A methionine next to the end of the target chain is the most distinctive residue of this site, with side chains from two helices and a loop of the starting binder gathered around it. The target is a carboxypeptidase regulatory-like domain-containing protein from Streptomyces, and the binder is an 83-residue helical minibinder. All structures and binding effects here are computed, not measured in a laboratory.

Target sequence: MSTTVLTLASALTVTAASALDHRDRPAAPERLNATADYGSFDVLTRRTSGLRAKITETDGTPVAGLPVKFTVADEKALLCEATTDTDGYAECKASPLPPLPVSTIKLLTGGYDATFDGNPRYAPVSARNSIGVDMR

Starting binder: GPRNILRRALKHLQKMLREHKGSGDNSKKNRRMIAMIEFFIELNEEALASDDTDAELNAFIDALKRVFRQNPEFKEALAILEQ

Structure prediction before any mutation:
Amino acid sequence: MSTTVLTLASALTVTAASALDHRDRPAAPERLNATADYGSFDVLTRRTSGLRAKITETDGTPVAGLPVKFTVADEKALLCEATTDTDGYAECKASPLPPLPVSTIKLLTGGYDATFDGNPRYAPVSARNSIGVDMR
Amino acid sequence: GPRNILRRALKHLQKMLREHKGSGDNSKKNRRMIAMIEFFIELNEEALASDDTDAELNAFIDALKRVFRQNPEFKEALAILEQ
């Protein structure tokens, strides 16, 4: 008798085990939405400001207590870290930021990322926005 | 290519700097303008000294165009970047 028939029975067993695993497994981390504000760069002081993110559940409910890293876009170069407040906002504590050893070209070209790395309850999420130069 | 565009923009910015510094104008407006020109000279020098690809340099040129459109004093530098 071909293993094919036993394989079908094994597939049914796997299906039943998958259903039991689904019932007994922790729920997958919840997805989040994130947005990032348009940043600003002051030519005279050479300082960046306006780095702010909002994190919500998919229904719009704000999520507090999430650590957010603000970096140069597509890089690990850190601009600041902040934790979301009760309204879901994380914002760099120093604004404007002190001078930092980051590429100004890359910051102005690509902008910044605001990233939550995830935890057992919430999936990772990031947002990006540009940084405008104030010429006034 | 983008390096030639940036070199021509840099030459123009250096000319602007000499004109503003040599004008005898000590107003706050002129000092702010000098600081802005110096900032963009530094960025152009940094970009030209880098190993950035043409795609990366074109992205930087596009960022400079967006900035220079905000201020008529940079109209000629903008025109160079748009070539």

Substitutions are always in the binder, and each round begins from, and is compared with, the best design so far.

## Round 1: Positions 32, 42 and 71

Arg32Gly/Glu42Gln/Asn71Met is predicted to impair binding severely. Originally, Arg32 touches target Leu44 and hydrogen-bonds to the target's Arg136 backbone, Glu42 forms a salt bridge with target Arg46, and Asn71 meets target Met135. The variant cannot be placed reliably, so its contacts are unknown. Glycine may loosen helix 2, and glutamine lacks the charge for the bridge.

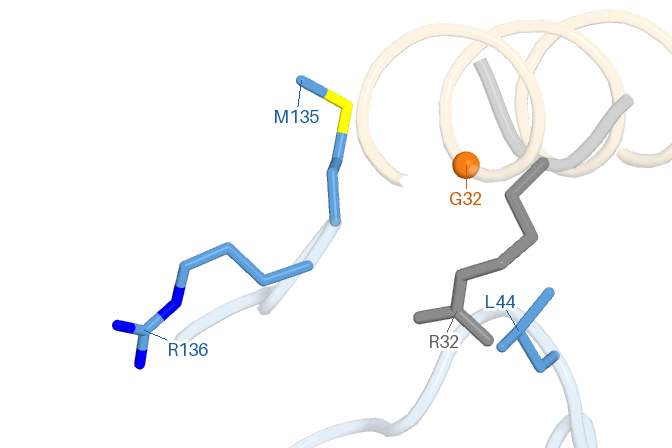
Arg32Gly near target Leu44, Met135 and Arg136, with the old side chain gray, the new residue orange and the target blue. In every panel, a dashed line is a polar contact in that particular model; the discussion ignores those that don't recur across predictions.

## Round 2: Positions 32, 35 and 40

Arg32Lys/Ala35Glu/Phe40Met, all in helix 2, is expected to hurt. Lys32 still reaches target Leu44 but lacks arginine's hydrogen bond, and position 35 stays peripheral. Met40 gives up the ring's contact with target Met135, as does binder Gln70, so poorer burial of that methionine may contribute.

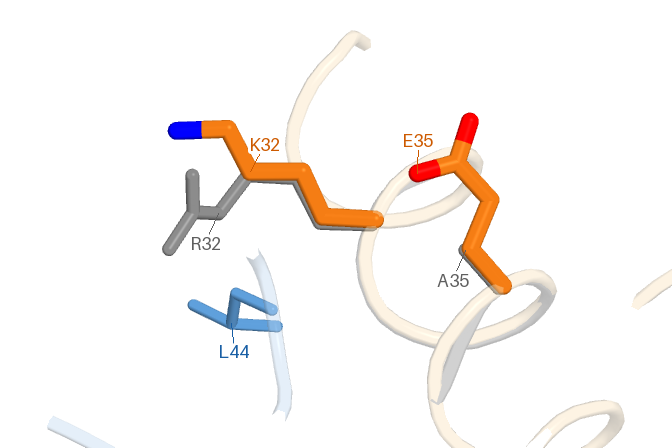
Arg32Lys/Ala35Glu beside target Leu44, with the old binder overlaid on the new pose.

## Round 3: Positions 47 and 59

Ala47Ile/Ala59Ser is predicted to impair binding. The alanines only graze target Ile105 and Thr109, respectively, and neither replacement holds a contact. Binder Gln70 loses its hold on target Val133 and Met135, a distant effect that the local contacts do not explain.

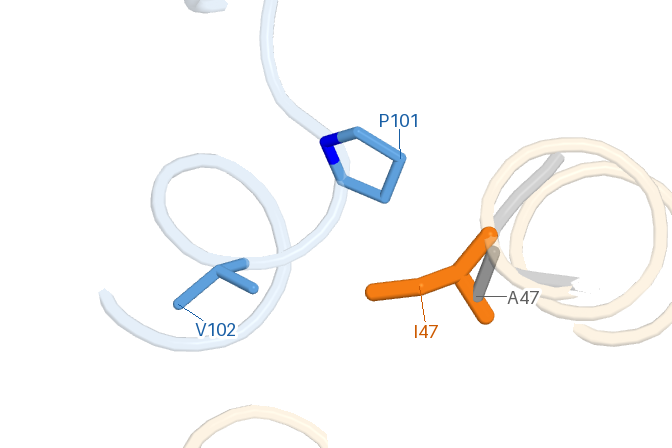
Ala47Ile near target Pro101 and Val102, with the old binder overlaid on the new pose.

## Round 4: Positions 43, 46 and 59

Together, Leu43Tyr/Glu46Asp/Ala59Val is expected to hurt badly. Beforehand, Leu43 and Glu46 rest against the target helix at Thr104 and Ile105, with Ala59 close to its Thr109. No dependable bound arrangement emerges afterward. Tyrosine might crowd the helix, but the three effects cannot be separated.

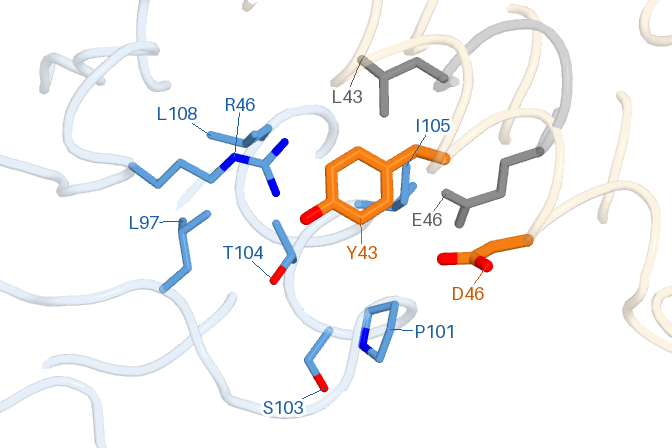
Leu43Tyr/Glu46Asp among target Arg46, Pro101, Thr104, Ile105 and Leu108.

## Round 5: Position 40

Phe40Trp alone is predicted to improve binding, and it is carried forward. Phenylalanine contacts only target Met135, whereas tryptophan also reaches target Leu108. The larger ring probably fills the hydrophobic space between the target's helix and tail. Target Met135 also gains a contact from binder Phe68 and a hydrogen bond to its backbone from binder Gln70.

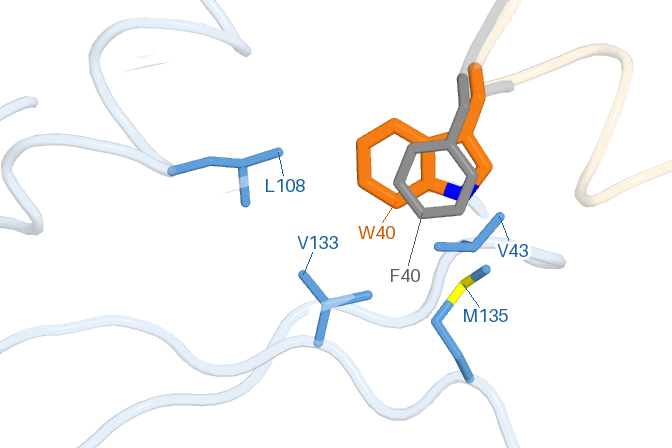
Phe40Trp among target Val43, Leu108, Val133 and Met135.

## Round 6: Positions 36, 67 and 71

Met36Ile/Val67Ala/Asn71Val is expected to help and joins the best design so far. Ile36 keeps target Val43 and Met135 and adds target Leu44. Ala67 largely withdraws from target Val133 and Met135, while Val71 stays against that methionine without asparagine's hydrogen bond. Binder Ala59 and Phe60 now meet target Thr109, suggesting that a resettled helix 3 offsets these losses and others at binder Phe68 and Gln70.

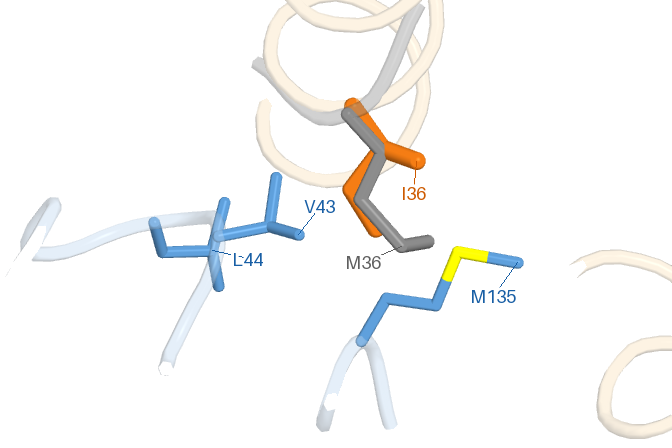
Met36Ile beside target Val43, Leu44 and Met135.

## Round 7: Positions 67 and 70

In helix 3, Ala67Met/Gln70Trp is predicted to impair binding sharply. Met67 reaches target Leu108 and Val133, while binder Trp40 loses both, along with target Met135. The two side chains may compete for one space. Trp70 also forfeits the hydrogen bonds to target Val133 and Arg136 and finds no lasting partner.

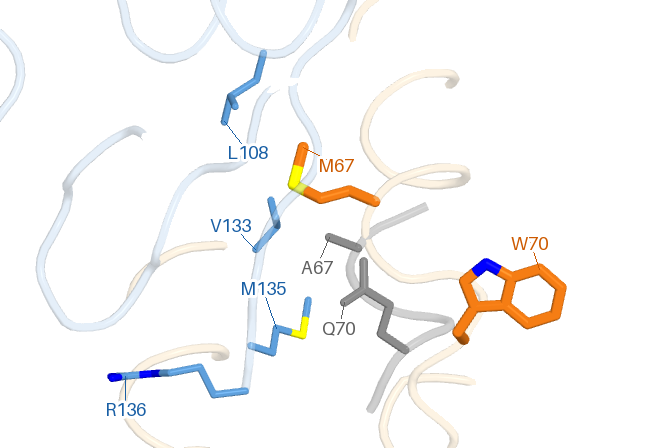
Ala67Met/Gln70Trp near target Leu108, Val133, Met135 and Arg136.

## Round 8: Positions 39, 56 and 70

Phe39Ile/Glu56Lys/Gln70Tyr is expected to hurt. Phe39 spans target Phe41, Val43, Arg46 and Thr104, but the smaller isoleucine reaches only target Val43 and Leu44. Tyr70 loses glutamine's hydrogen bonds, and position 56 stays out of contact. These losses apparently outweigh new contacts elsewhere with target Val43 and Leu108.

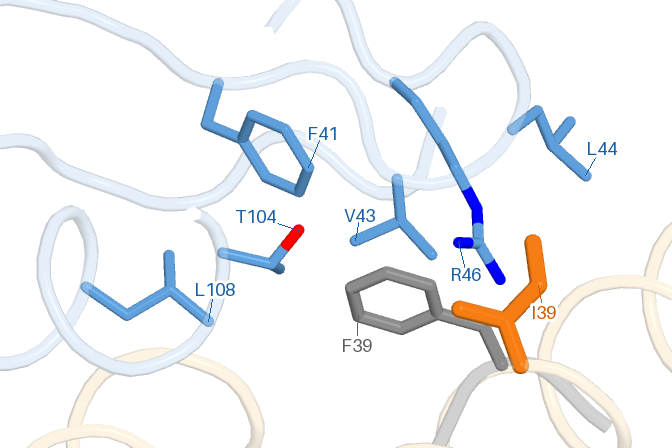
Phe39Ile among target Phe41, Val43, Leu44, Arg46 and Thr104.

## Round 9: Positions 32 and 46

Arg32Asp/Glu46Ala is predicted to improve binding, and both substitutions are kept. Asp32 retains target Leu44 without the hydrogen bond to target Arg136, although a negative charge may suit the neighborhood of that arginine. Position 46 shifts from target Ile105 to Pro101, which binder Leu43 now touches too. Alanine perhaps lets the helices approach more closely.

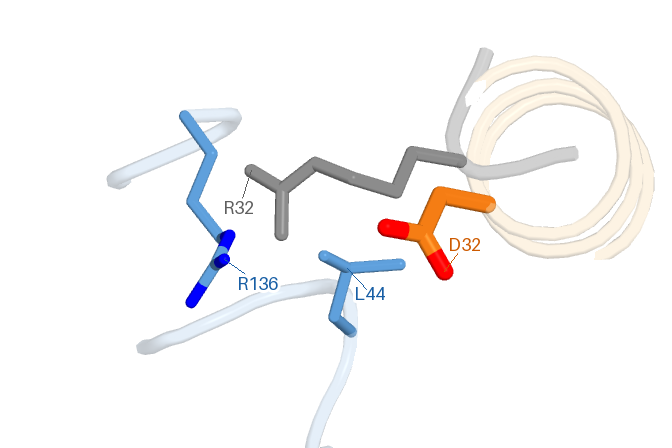
Arg32Asp near target Leu44 and Arg136.

## Round 10: Positions 32 and 40

Asp32Ile/Trp40Tyr is expected to hurt greatly. Position 32 still meets target Leu44, but Tyr40 keeps only target Met135, releasing target Leu108 and Val133. Binder Ala67 and Phe68 also leave that methionine. Given round 5, the smaller, more polar ring is the likelier cause, though it is not tested alone.

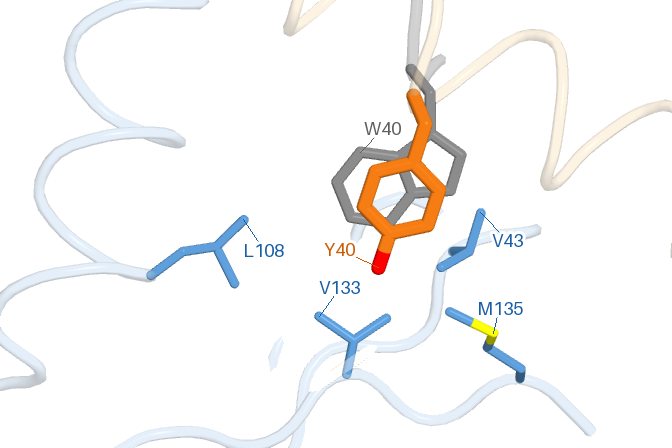
Trp40Tyr among target Val43, Leu108, Val133 and Met135.

## Round 11: Position 60

On its own, Phe60Ser is predicted to impair binding severely. The ring lies against target Ile105, which the short, polar serine hardly reaches. Contacts with target Pro101 and Met135 fall away elsewhere, suggesting that this helix 3 residue helps seat the whole binder.

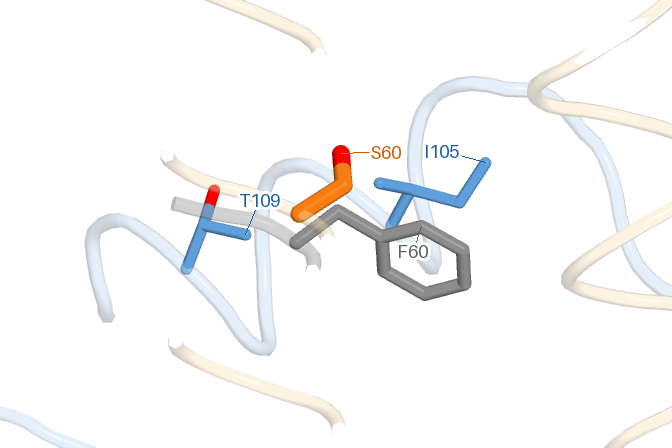
Phe60Ser near target Ile105 and Thr109.

## Round 12: Positions 46 and 60

With Ala46Thr/Phe60Tyr, predicted binding is about the same, and neither is adopted. Thr46 extends from target Pro101 to Val102 and Ile105, so extra contacts need not bring a gain. Tyr60 keeps target Ile105, presumably because it preserves the ring that serine lacks.

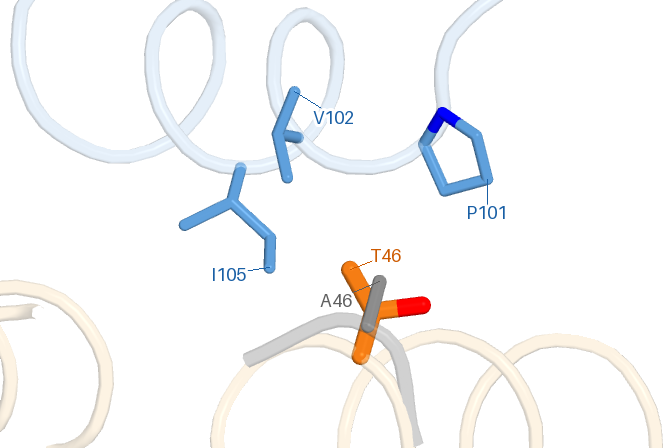
Ala46Thr beside target Pro101, Val102 and Ile105.

## Round 13: Positions 36 and 63

Ile36Leu/Ala63Val is expected to help, giving a new best design so far. Leucine, like isoleucine, contacts target Val43, Leu44 and Met135. Val63 presses against target Leu108 and Thr109, which alanine only skims. Filling that gap is a plausible reason, although the substitutions come as a pair.

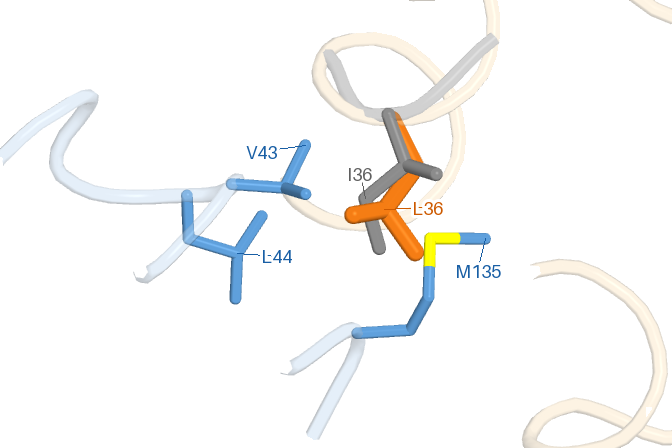
Ile36Leu beside target Val43, Leu44 and Met135.

## Round 14: Positions 32 and 36

Asp32Asn/Leu36Met is predicted to make little difference and is not kept. Asn32 still touches target Leu44, and Met36 has the same partners as leucine. The charge at binder position 32 therefore looks dispensable.

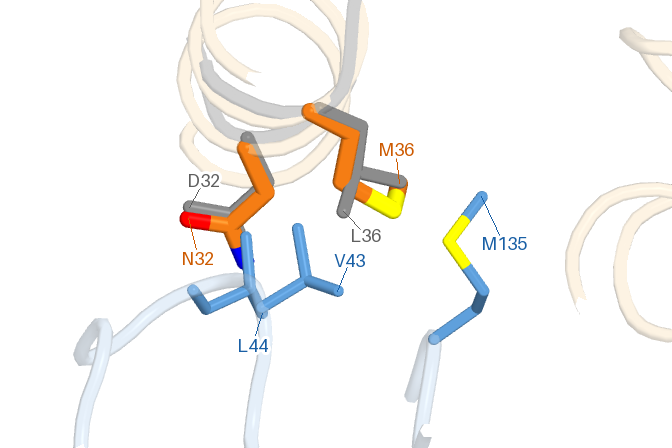
Asp32Asn/Leu36Met near target Val43, Leu44 and Met135.

## Round 15: Positions 14, 35 and 36

Gln14Lys/Ala35Lys/Leu36Ile leaves expected binding essentially unchanged and is set aside. Position 14, in helix 1, has no steady partner on the target. Lys35 gains a firmer contact with target Leu44 as Ile36 loses its own, perhaps an even trade.

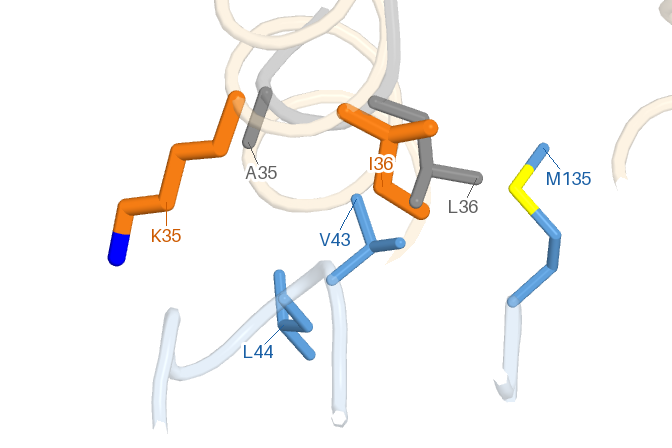
Ala35Lys/Leu36Ile near target Val43, Leu44 and Met135.

## Round 16: Positions 32 and 36

Asp32Asn/Leu36Lys is expected to be roughly neutral, so the best design so far stands. Asn32 preserves the contact with target Leu44. Lys36 keeps target Val43 and Leu44, probably through its hydrocarbon stem, and exchanges packing against target Met135 for a hydrogen bond to its backbone.

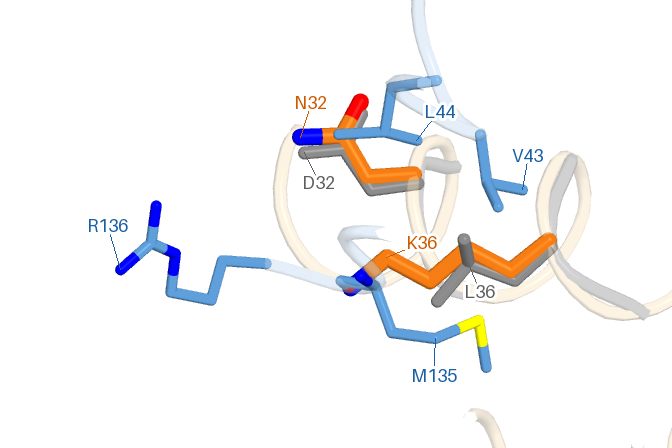
Asp32Asn/Leu36Lys near target Val43, Leu44, Met135 and Arg136.

## Round 17: Positions 36 and 74

After Leu36Glu/Phe74Tyr, predicted binding hardly moves, and the pair is not retained. Glu36 keeps target Val43 and Leu44 and trades target Met135 for a salt bridge with Arg136. Tyr74, like phenylalanine, touches that methionine, while binder Trp40 loses target Leu108. The bridge may balance the lost packing.

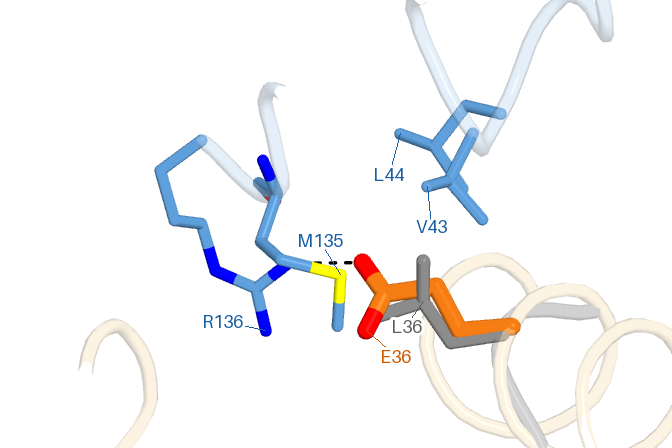
Leu36Glu near target Val43, Leu44, Met135 and Arg136.

## What the predictions favor

The best design overall comes from round 13 and is predicted to bind far better than the start, with a confidently modelled interface. It carries Arg32Asp/Met36Leu/Phe40Trp/Glu46Ala/Ala63Val/Val67Ala/Asn71Val.

Final binder: GPRNILRRALKHLQKMLREHKGSGDNSKKNRDMIALIEFWIELNEAALASDDTDAELNAFIDVLKRAFRQVPEFKEALAILEQ

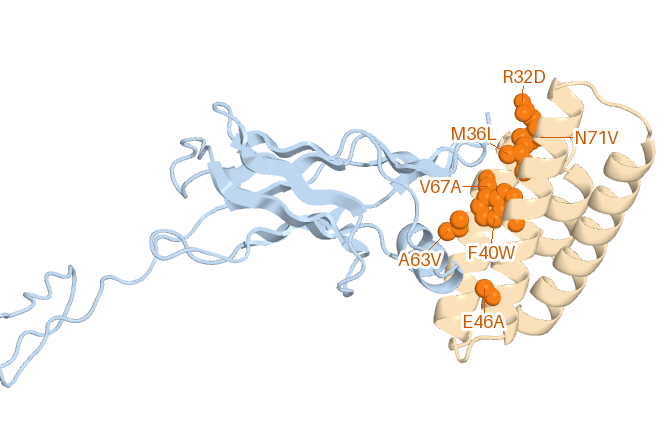
The final complex, with the target pale blue, the binder pale orange and side chains that differ from the start as orange spheres.

The predictions favor a hydrophobic face running from the target's helix to its Met135. The clearest evidence supports binder Trp40, which spans target Leu108, Val133 and Met135, and an aromatic ring at binder position 60 against target Ile105.

Combined substitutions suggest that the binder also benefits from Phe39, Leu43, Val63 and a small residue at 67, with Glu42 pairing with target Arg46 and Gln70 bonding to the target backbone. Binder position 36 accepts hydrophobic side chains or long ones of either charge, 32 accepts aspartate or asparagine, and 46 accepts alanine or threonine. The predictions argue against shrinking the binder's side chains at 39, 40 or 60, and against bulk at 67 and 70 that may displace the tryptophan or sacrifice the backbone hydrogen bonds.